# Designing a nanobody against a haemophore haem-binding domain

The target is a haemophore haem-binding domain-containing protein from Actinomycetes.

Target sequence: MTRTTLVSALGGLVAATIAMAPGASAQPDPCSPDAIRGTVDSATSQAQGYLDTHPGADQAVTAAKGQPRPVAEANLRGYFTANPQEYYDLRGILAPIGDTQRQCNVTVLPPELASAYDTFMAG

Starting nanobody, numbered sequentially along the chain: DVQLQASGGGSVQAGGSLRLSCVASQNILDFYNMGWYRQVPGSQRERVALIGQVLIEYAGSVEGRFTISRDNAKNSIYLQMNNLKPEDSAVYYCRASDFGSYWGQGTQVTVSS

Predicted complex (target, then binder):
């Protein structure tokens, strides 16, 4: 049971009010730098939590970081083709990164990771 | 290659405090998050605390007692552990992530009753 705490000391009130407020146009700017960083933090935290309980995926992703790009891509494709539920789970967990990039017209991933992310999400 | 060096473990009585440190070999702003995990023999590593760009998360079992922090100038994260309990005894590991996982060497924490 993990609790999410804003790094800023100011945020107690804001953290308690989830964007589930019904249709309110007074919602905080989802494209502010802090909102974008929070989306990325939440997605990467969830991805890591998933990998913590799926050691095969964790090993595959970690090994890929030490491999030349064509080898890494082939090995990751092999793993997730053999483990399709894990692919779809991680795809869902990582989707908010792409969603926020499109919504806010920004790039939050470095170029190499952006290309890998796009390939992963396309299936 | 990323290297993480964890230190600060030791033995304390229940109710005591320890402060763990983890120094990275590169700029820690290059990671999406860093954190602390712990492991007792025969069990999987358990995530204890995670620090991202703006969010901090704790395991429920340590919330209110442990505090993770970051010093970017020193490429370090810390875990202040207060009001320690015997069930906090474990090997503690520092972790960093940029989609891949990078692990430090463990540091032993032993809390005696």
């Amino acid at each position: 049971m993990t609790r999410t705490t804003l790094v800023s000391a100011l945020g107690g009130l804001v953290a308690a009010t989830i964007a589930m407020a019904p249709g309110a146009s007074a919602q905080p700017d989802p494209c502010s730098p802090d909102a974008i960083r929070g989306t990325v933090d939440s997605a990467t935290s969830q991805a890591q939590g998933y990998l913590d309980t799926h050691p095969g995926a964790d090993q595959a992703v970690t090994a890929a970081k030490g491999q030349p790009r064509p080898v890494a891509e082939a090995n990751l494709r092999g793993y997730f083709t053999a483990n399709p539920q894990e692919y779809y789970d991680l795809r869902g967990i990582l989707a908010p990164i792409g969603d926020t990039q499109r919504q806010c017209n920004v790039t939050v991933l470095p170029p190499e990771l952006a290309s890998a992310y796009d390939t992963f999400m396309a299936g | 290659d990323v290297q993480l060096q964890a230190s600060g473990g030791g033995s304390v009585q229940a109710g005591g405090s320890l402060r763990l440190s983890c120094v990275a070999s590169q700029n820690i702003l290059d990671f999406y998050n860093m954190g602390w995990y712990r492991q007792v023999p025969g069990s999987q590593r358990e995530r204890v605390a995670l620090i991202g760009q703006v969010l901090i998360e704790y395991a429920g079992s340590v919330e209110g007692r442990f505090t993770i922090s970051r010093d970017n100038a020193k490429n370090s994260i810390y875990l202040q552990m207060n009001n320690l309990k015997p069930e906090d005894s474990a090997v503690y590991y520092c972790r960093a992530s940029d989609f891949g996982s990078y692990w430090g060497q463990g540091t032993q924490v032993t809390v005696s009753s």

All structures and binding effects described here come from computer prediction, not from experiment.

Round 1. In the L55Y variant, predicted binding is far weaker than in the starting design. Binder L55, in CDR2, lies against target G38, D41 and S42 and makes a backbone hydrogen bond to D41. Tyrosine may be too bulky so close to this helix, but no reliable complex emerges to confirm that.

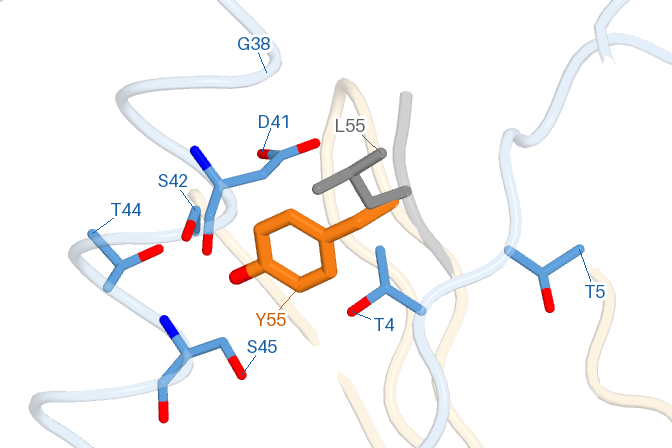
L55Y overlaid on the earlier pose near target G38, D41 and S42, with the old side chain gray, the new one orange and target residues blue. Here and below, any dashes link polar atoms that lie close in one sampled model; some don't hold up in repeat predictions, and the text doesn't count them.

Round 2. Consequence of Q53Y with L55N, both in CDR2: strengthened predicted binding. Y53 keeps the glutamine's contact with target R37 and adds packing against V40 and D41. The polar N55 gives up leucine's packing on G38 and S42 but stays against D41. Both positions retain their backbone hydrogen bonds to D41. Either mutation could account for the gain, and the pair becomes the current lead.

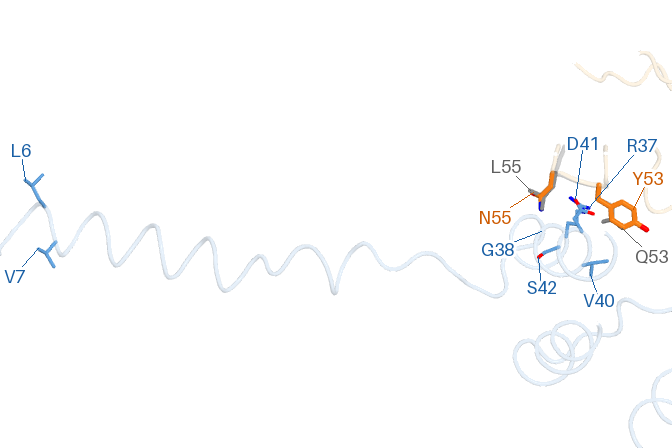
Q53Y and L55N with target R37, G38, V40, D41 and S42.

Round 3. Binding is modelled for N33E with N55L, which together hurt it severely and leave no credible pose. In the current lead, CDR1 residue N33 hydrogen-bonds to target Q48, while N55 rests on D41. Leucine 55 was accommodated in the starting design, so suspicion falls on placing a negative charge near an already acidic helix, though N33E is not tested alone.

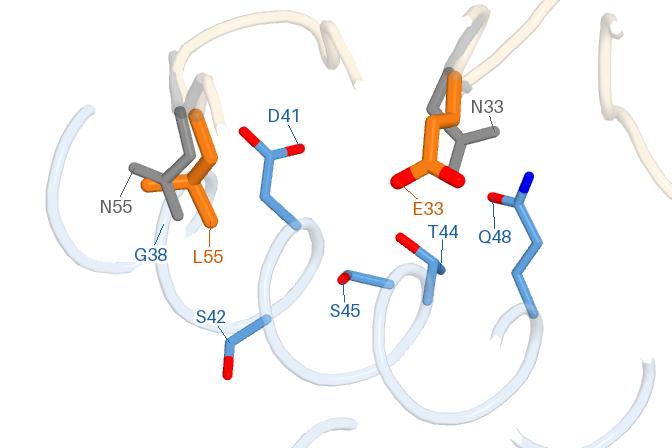
N33E and N55L overlaid on the earlier pose near target D41, T44 and Q48.

Round 4. R95Y: a worse binder by prediction. In CDR3, R95 packs against target Q48 and forms a salt bridge with D52; uncharged tyrosine keeps only the packing. The nanobody shifts, bringing its L29, F31 and Y32 to target R37 but losing the bond from N33 to Q48 and some packing on T44 and V40. The new contacts apparently do not repay these losses.

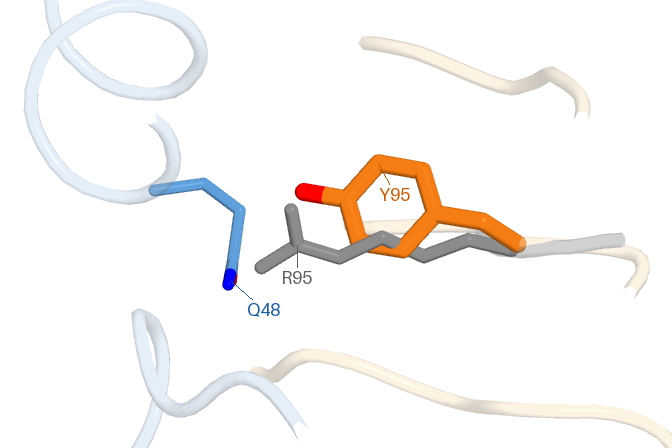
R95Y beside target Q48, with the old binder overlaid on the new pose.

Round 5. In the variant carrying G52R and Y102F, the computed association is far weaker than in the current lead, with no dependable pose. G52 in CDR2 only grazes target D41, as Y102 in CDR3 does K65. Arginine might seem a natural partner for D41, but there may be no room for it. The two mutations cannot be separated here.

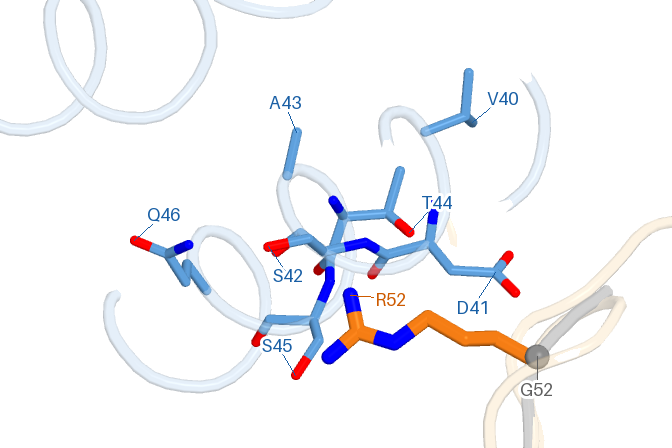
G52R overlaid on the earlier pose near target D41, T44 and S45.

Round 6. Consequence of D98L: weakened predicted binding. D98 in CDR3 forms a salt bridge with target K65. Leucine packs against that lysine and hydrogen-bonds to it through the backbone, but cannot pair with its charge, which probably explains the decline.

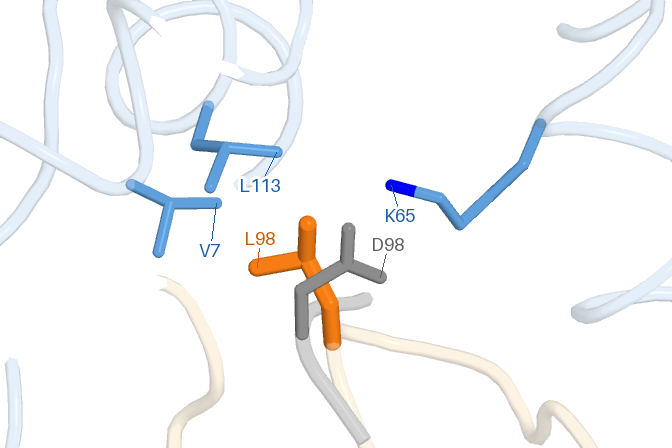
D98L near target K65 and L113, with the old binder overlaid on the new pose.

Round 7. The prediction for L50F is that it helps binding. This CDR2 position packs against target S45 with either side chain, and framework R47 now gains a hydrogen bond to target Q48. The broad, flat ring may seat the nanobody more snugly on the helix. L50F joins the current lead.

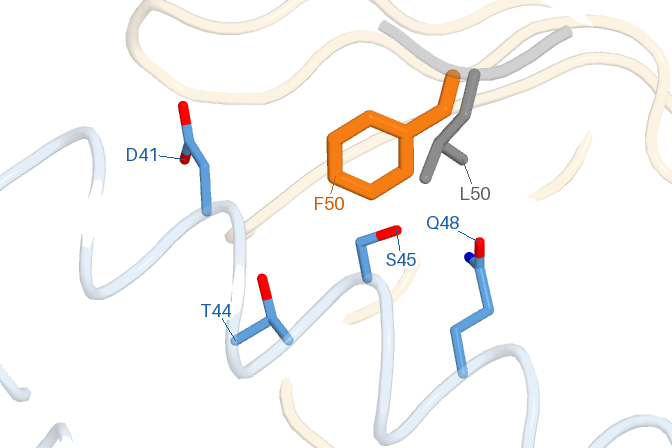
L50F with target D41, T44, S45 and Q48.

Round 8. N55L, D98L and G100S: essentially no change in predicted binding. L55 adds packing on target S42. In CDR3, L98 gives up the K65 salt bridge and merely brushes target L113, while S100 moves against K65. The pose shifts, costing binder Y37 and R47 their hydrogen bonds to Q48, and R95 its salt bridge to D52. Gains and losses may cancel, and the current lead stays.

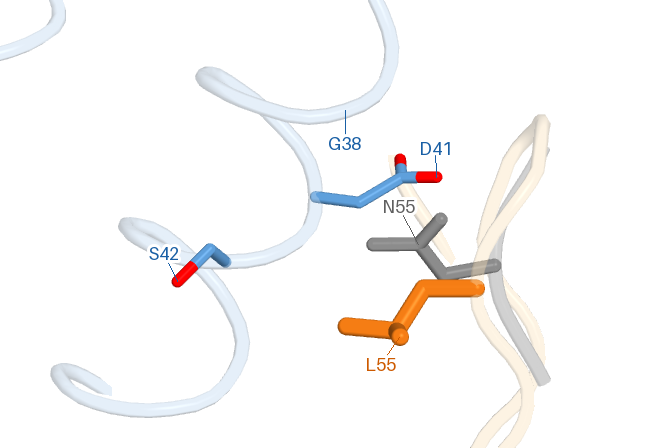
N55L with target G38, D41 and S42.

Round 9. In the F50K and Y53W variant, binding is expected to be much weaker than in the current lead. Lysine replaces the ring on target S45 with a flexible, charged chain, and tryptophan enlarges the residue lying on R37, V40 and D41. Either could disturb the fit of CDR2; without a trustworthy pose, the cause remains open.

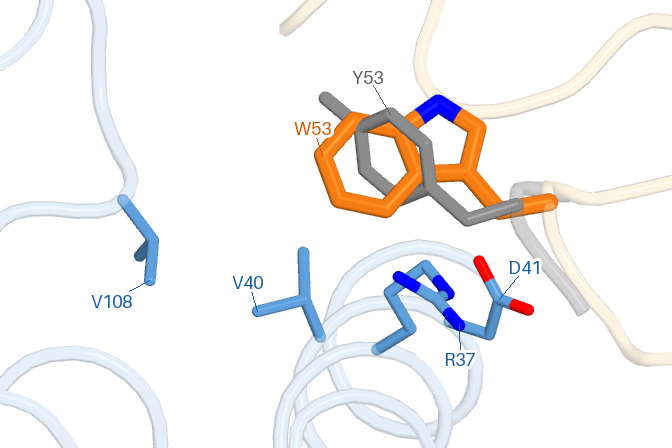
Y53W with target R37, V40, D41 and V108.

Round 10. Consequence of Y32K, Y53Q and F99W: greatly strengthened predicted binding. In CDR1, Y32 had covered target T44, L109 and L113, whereas K32 only skims D41. CDR3 residue 99, previously against target L94 and L113, now spans T44, L109, P110 and L113, suggesting that tryptophan takes over the largely hydrophobic patch that tyrosine vacates. Q53 keeps the R37 contact and the backbone bond to D41.

As the pose shifts, binder V54 reaches target D34, while the N33 bond to T44 and the salt bridges of R95 and D98 disappear. No single mutation can claim the gain, and all three enter the current lead.

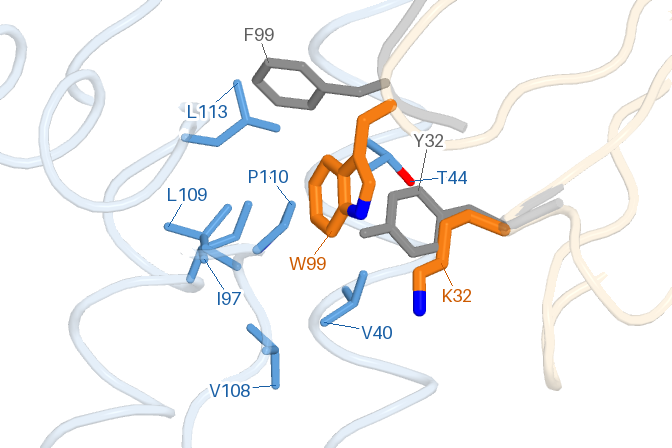
F99W and Y32K near target T44, L109, P110 and L113, with the old binder overlaid on the new pose.

Round 11. Modelled on its own, G52S hurts binding badly, and no convincing complex forms. Glycine's slight contact with target D41 understates its importance. Since even serine fails, the site probably lacks space for a side chain or needs a backbone shape that glycine adopts most easily.

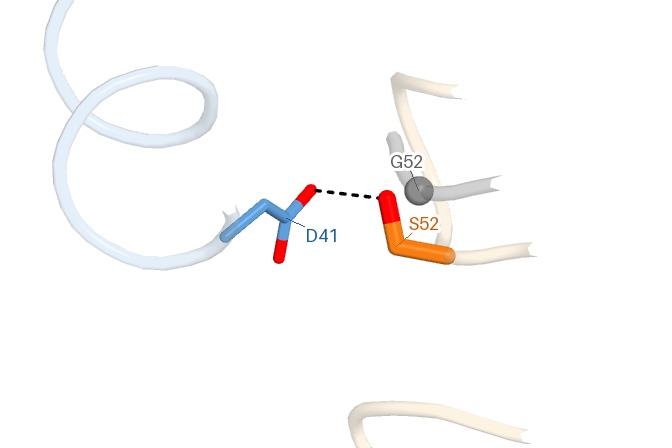
G52S beside target D41.

Round 12. F50Y with G52S: a far worse binder in the prediction, again without a reliable pose. Tyrosine adds a hydroxyl to the ring that now packs against target D41 and S45. Because G52S alone is enough to cause such a loss, this round says little about Y50.

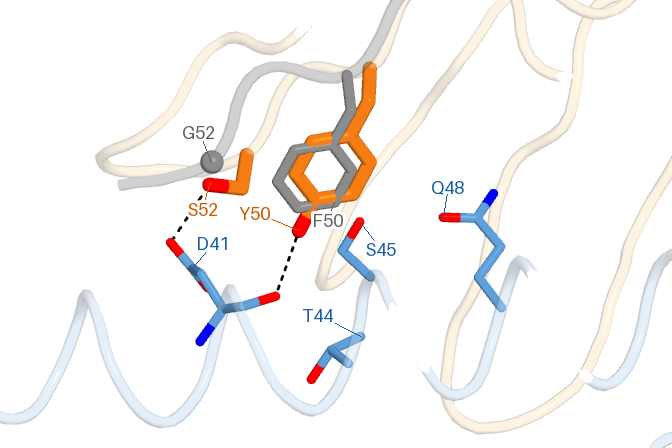
F50Y and G52S with target D41, T44, S45 and Q48.

Round 13. In the N33I variant, the modelled interaction is weaker than in the current lead. Isoleucine packs on target T44 but cannot replace asparagine's hydrogen bond to Q48. Binder R95 also loses its bond to Q48, though it regains the D52 salt bridge, and V54 and W99 lose contact with target D34 and P110, respectively. A small polar side chain seems better suited to holding this arrangement together.

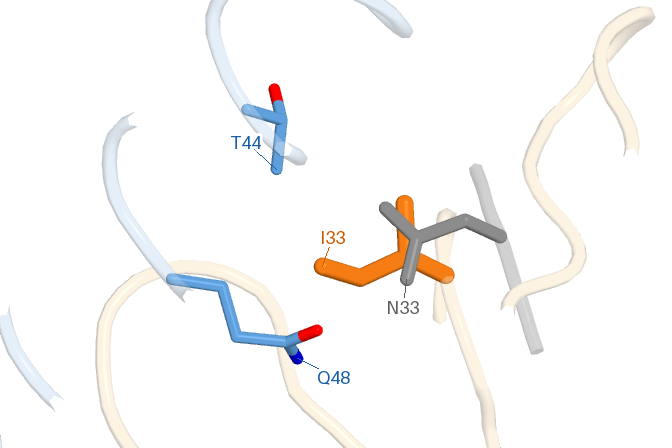
N33I with target T44 and Q48.

Round 14. Consequence of F50S, G52N and W99M: sharply weakened predicted binding, with no credible pose. The mutations remove the ring on target D41 and S45, replace the sensitive glycine, and shrink the side chain covering T44, L109, P110 and L113. Any of these could contribute.

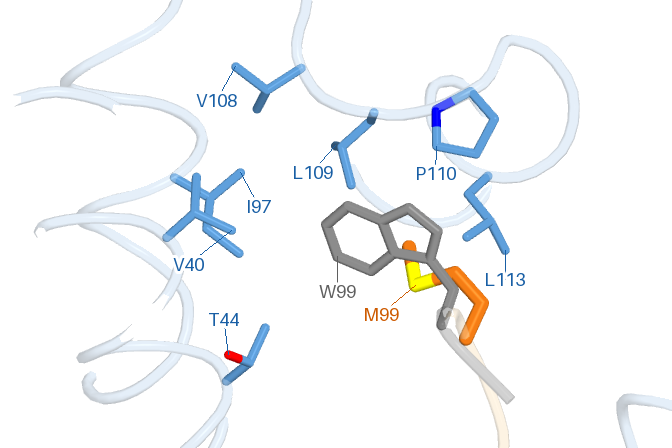
W99M overlaid on the earlier pose near target T44, L109, P110 and L113.

Round 15. Binding is computed for F50T, G52S and V54H, which together hurt it severely. Threonine offers target S45 less surface, and histidine is bulkier and more polar than the valine against D34 and R37. No dependable pose results, but G52S could explain that alone, so the other mutations cannot be judged.

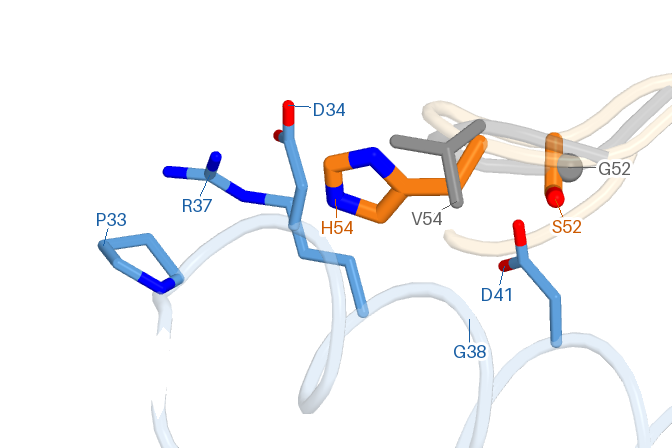
V54H and G52S overlaid on the earlier pose near target D34, R37 and D41.

Round 16. F50L: a worse predicted binder. Leucine still packs on target S45 but loses phenylalanine's contact with D41. This reversal agrees with round 7 and supports the idea that the ring covers the helix better.

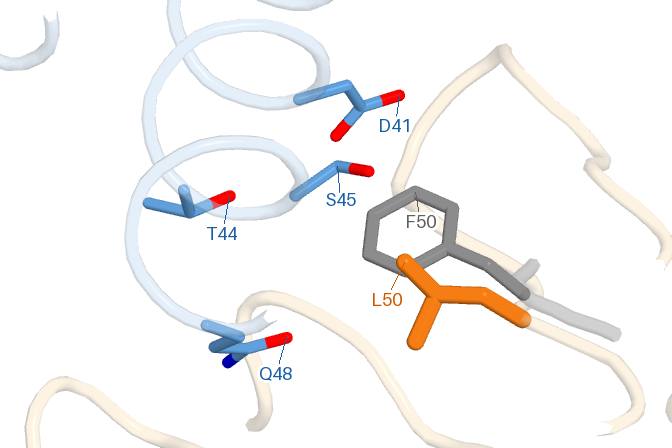
F50L with target D41, T44, S45 and Q48.

Round 17. In the F50W and N55D variant, predicted binding falls far below that of the current lead, and no pose is convincing. N55 hydrogen-bonds to the backbone of target G38; aspartate lacks its side-chain donor and brings a negative charge beside D41. Tryptophan may also crowd the site at D41 and S45. Neither explanation is tested separately.

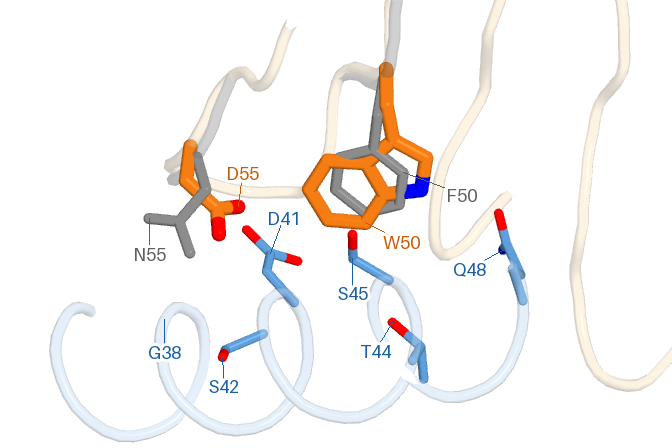
F50W and N55D overlaid on the earlier pose near target G38, D41 and S45.

Round 18. Consequence of V54I, N55F and W99F: greatly weakened predicted binding. I54 adds packing on target G38, but F55 loses the hydrogen bond to that residue's backbone. F99 keeps target L109 and L113 while giving up T44 and P110. Binder F50 also loses contact with D41, and R95 its bond to Q48. The backbone bonds to D41 survive, so they appear insufficient by themselves; the blame cannot be assigned to one mutation.

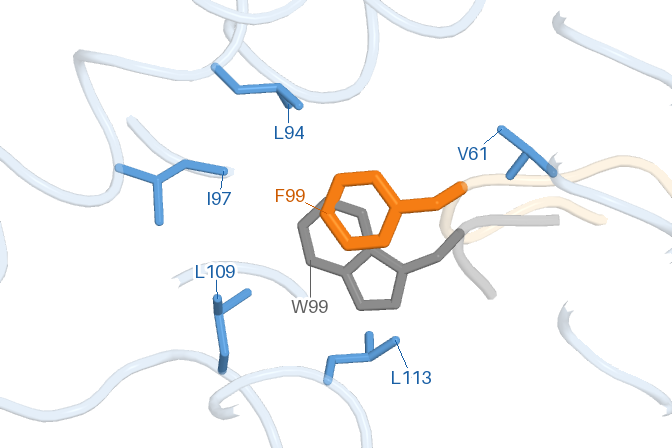
W99F near target I97, L109 and L113, with the old binder overlaid on the new pose.

The best design is that of round 10. It differs from the start by Y32K, L50F, L55N and F99W, has a confidently modelled interface, and is predicted to bind far better.

Final sequence: DVQLQASGGGSVQAGGSLRLSCVASQNILDFKNMGWYRQVPGSQRERVAFIGQVNIEYAGSVEGRFTISRDNAKNSIYLQMNNLKPEDSAVYYCRASDWGSYWGQGTQVTVSS

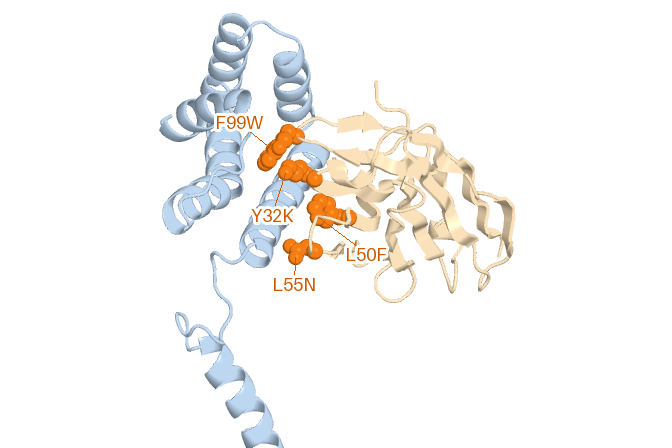
The final complex, with the target pale blue, the binder pale orange and the side chains that differ from the start as orange spheres.

The predictions favor a binder that fits closely along the target helix from D34 to D52. The backbone of binder residues 53 to 55 hydrogen-bonds to target D41, with Q53 and V54 against R37 and N55 bonded to G38. Single mutations support glycine at 52 and phenylalanine over leucine at 50. Farther along, polar side chains suit the target's S45, Q48 and D52, which are engaged by binder N33, Y37, R47, E57 and R95. A large aromatic residue at 99 appears to suit the patch formed by target T44, L109, P110 and L113, although tryptophan's benefit is seen only alongside Y32K and Y53Q.

The predictions argue against replacing G52, putting an aromatic ring at 55, or exchanging N33 or R95 for the less polar residues tried. Acidic residues at 33 and 55 are also suspect, though tested only in combination. Salt bridges seem useful in some poses but not essential, since the best design does without those to target D52 and K65.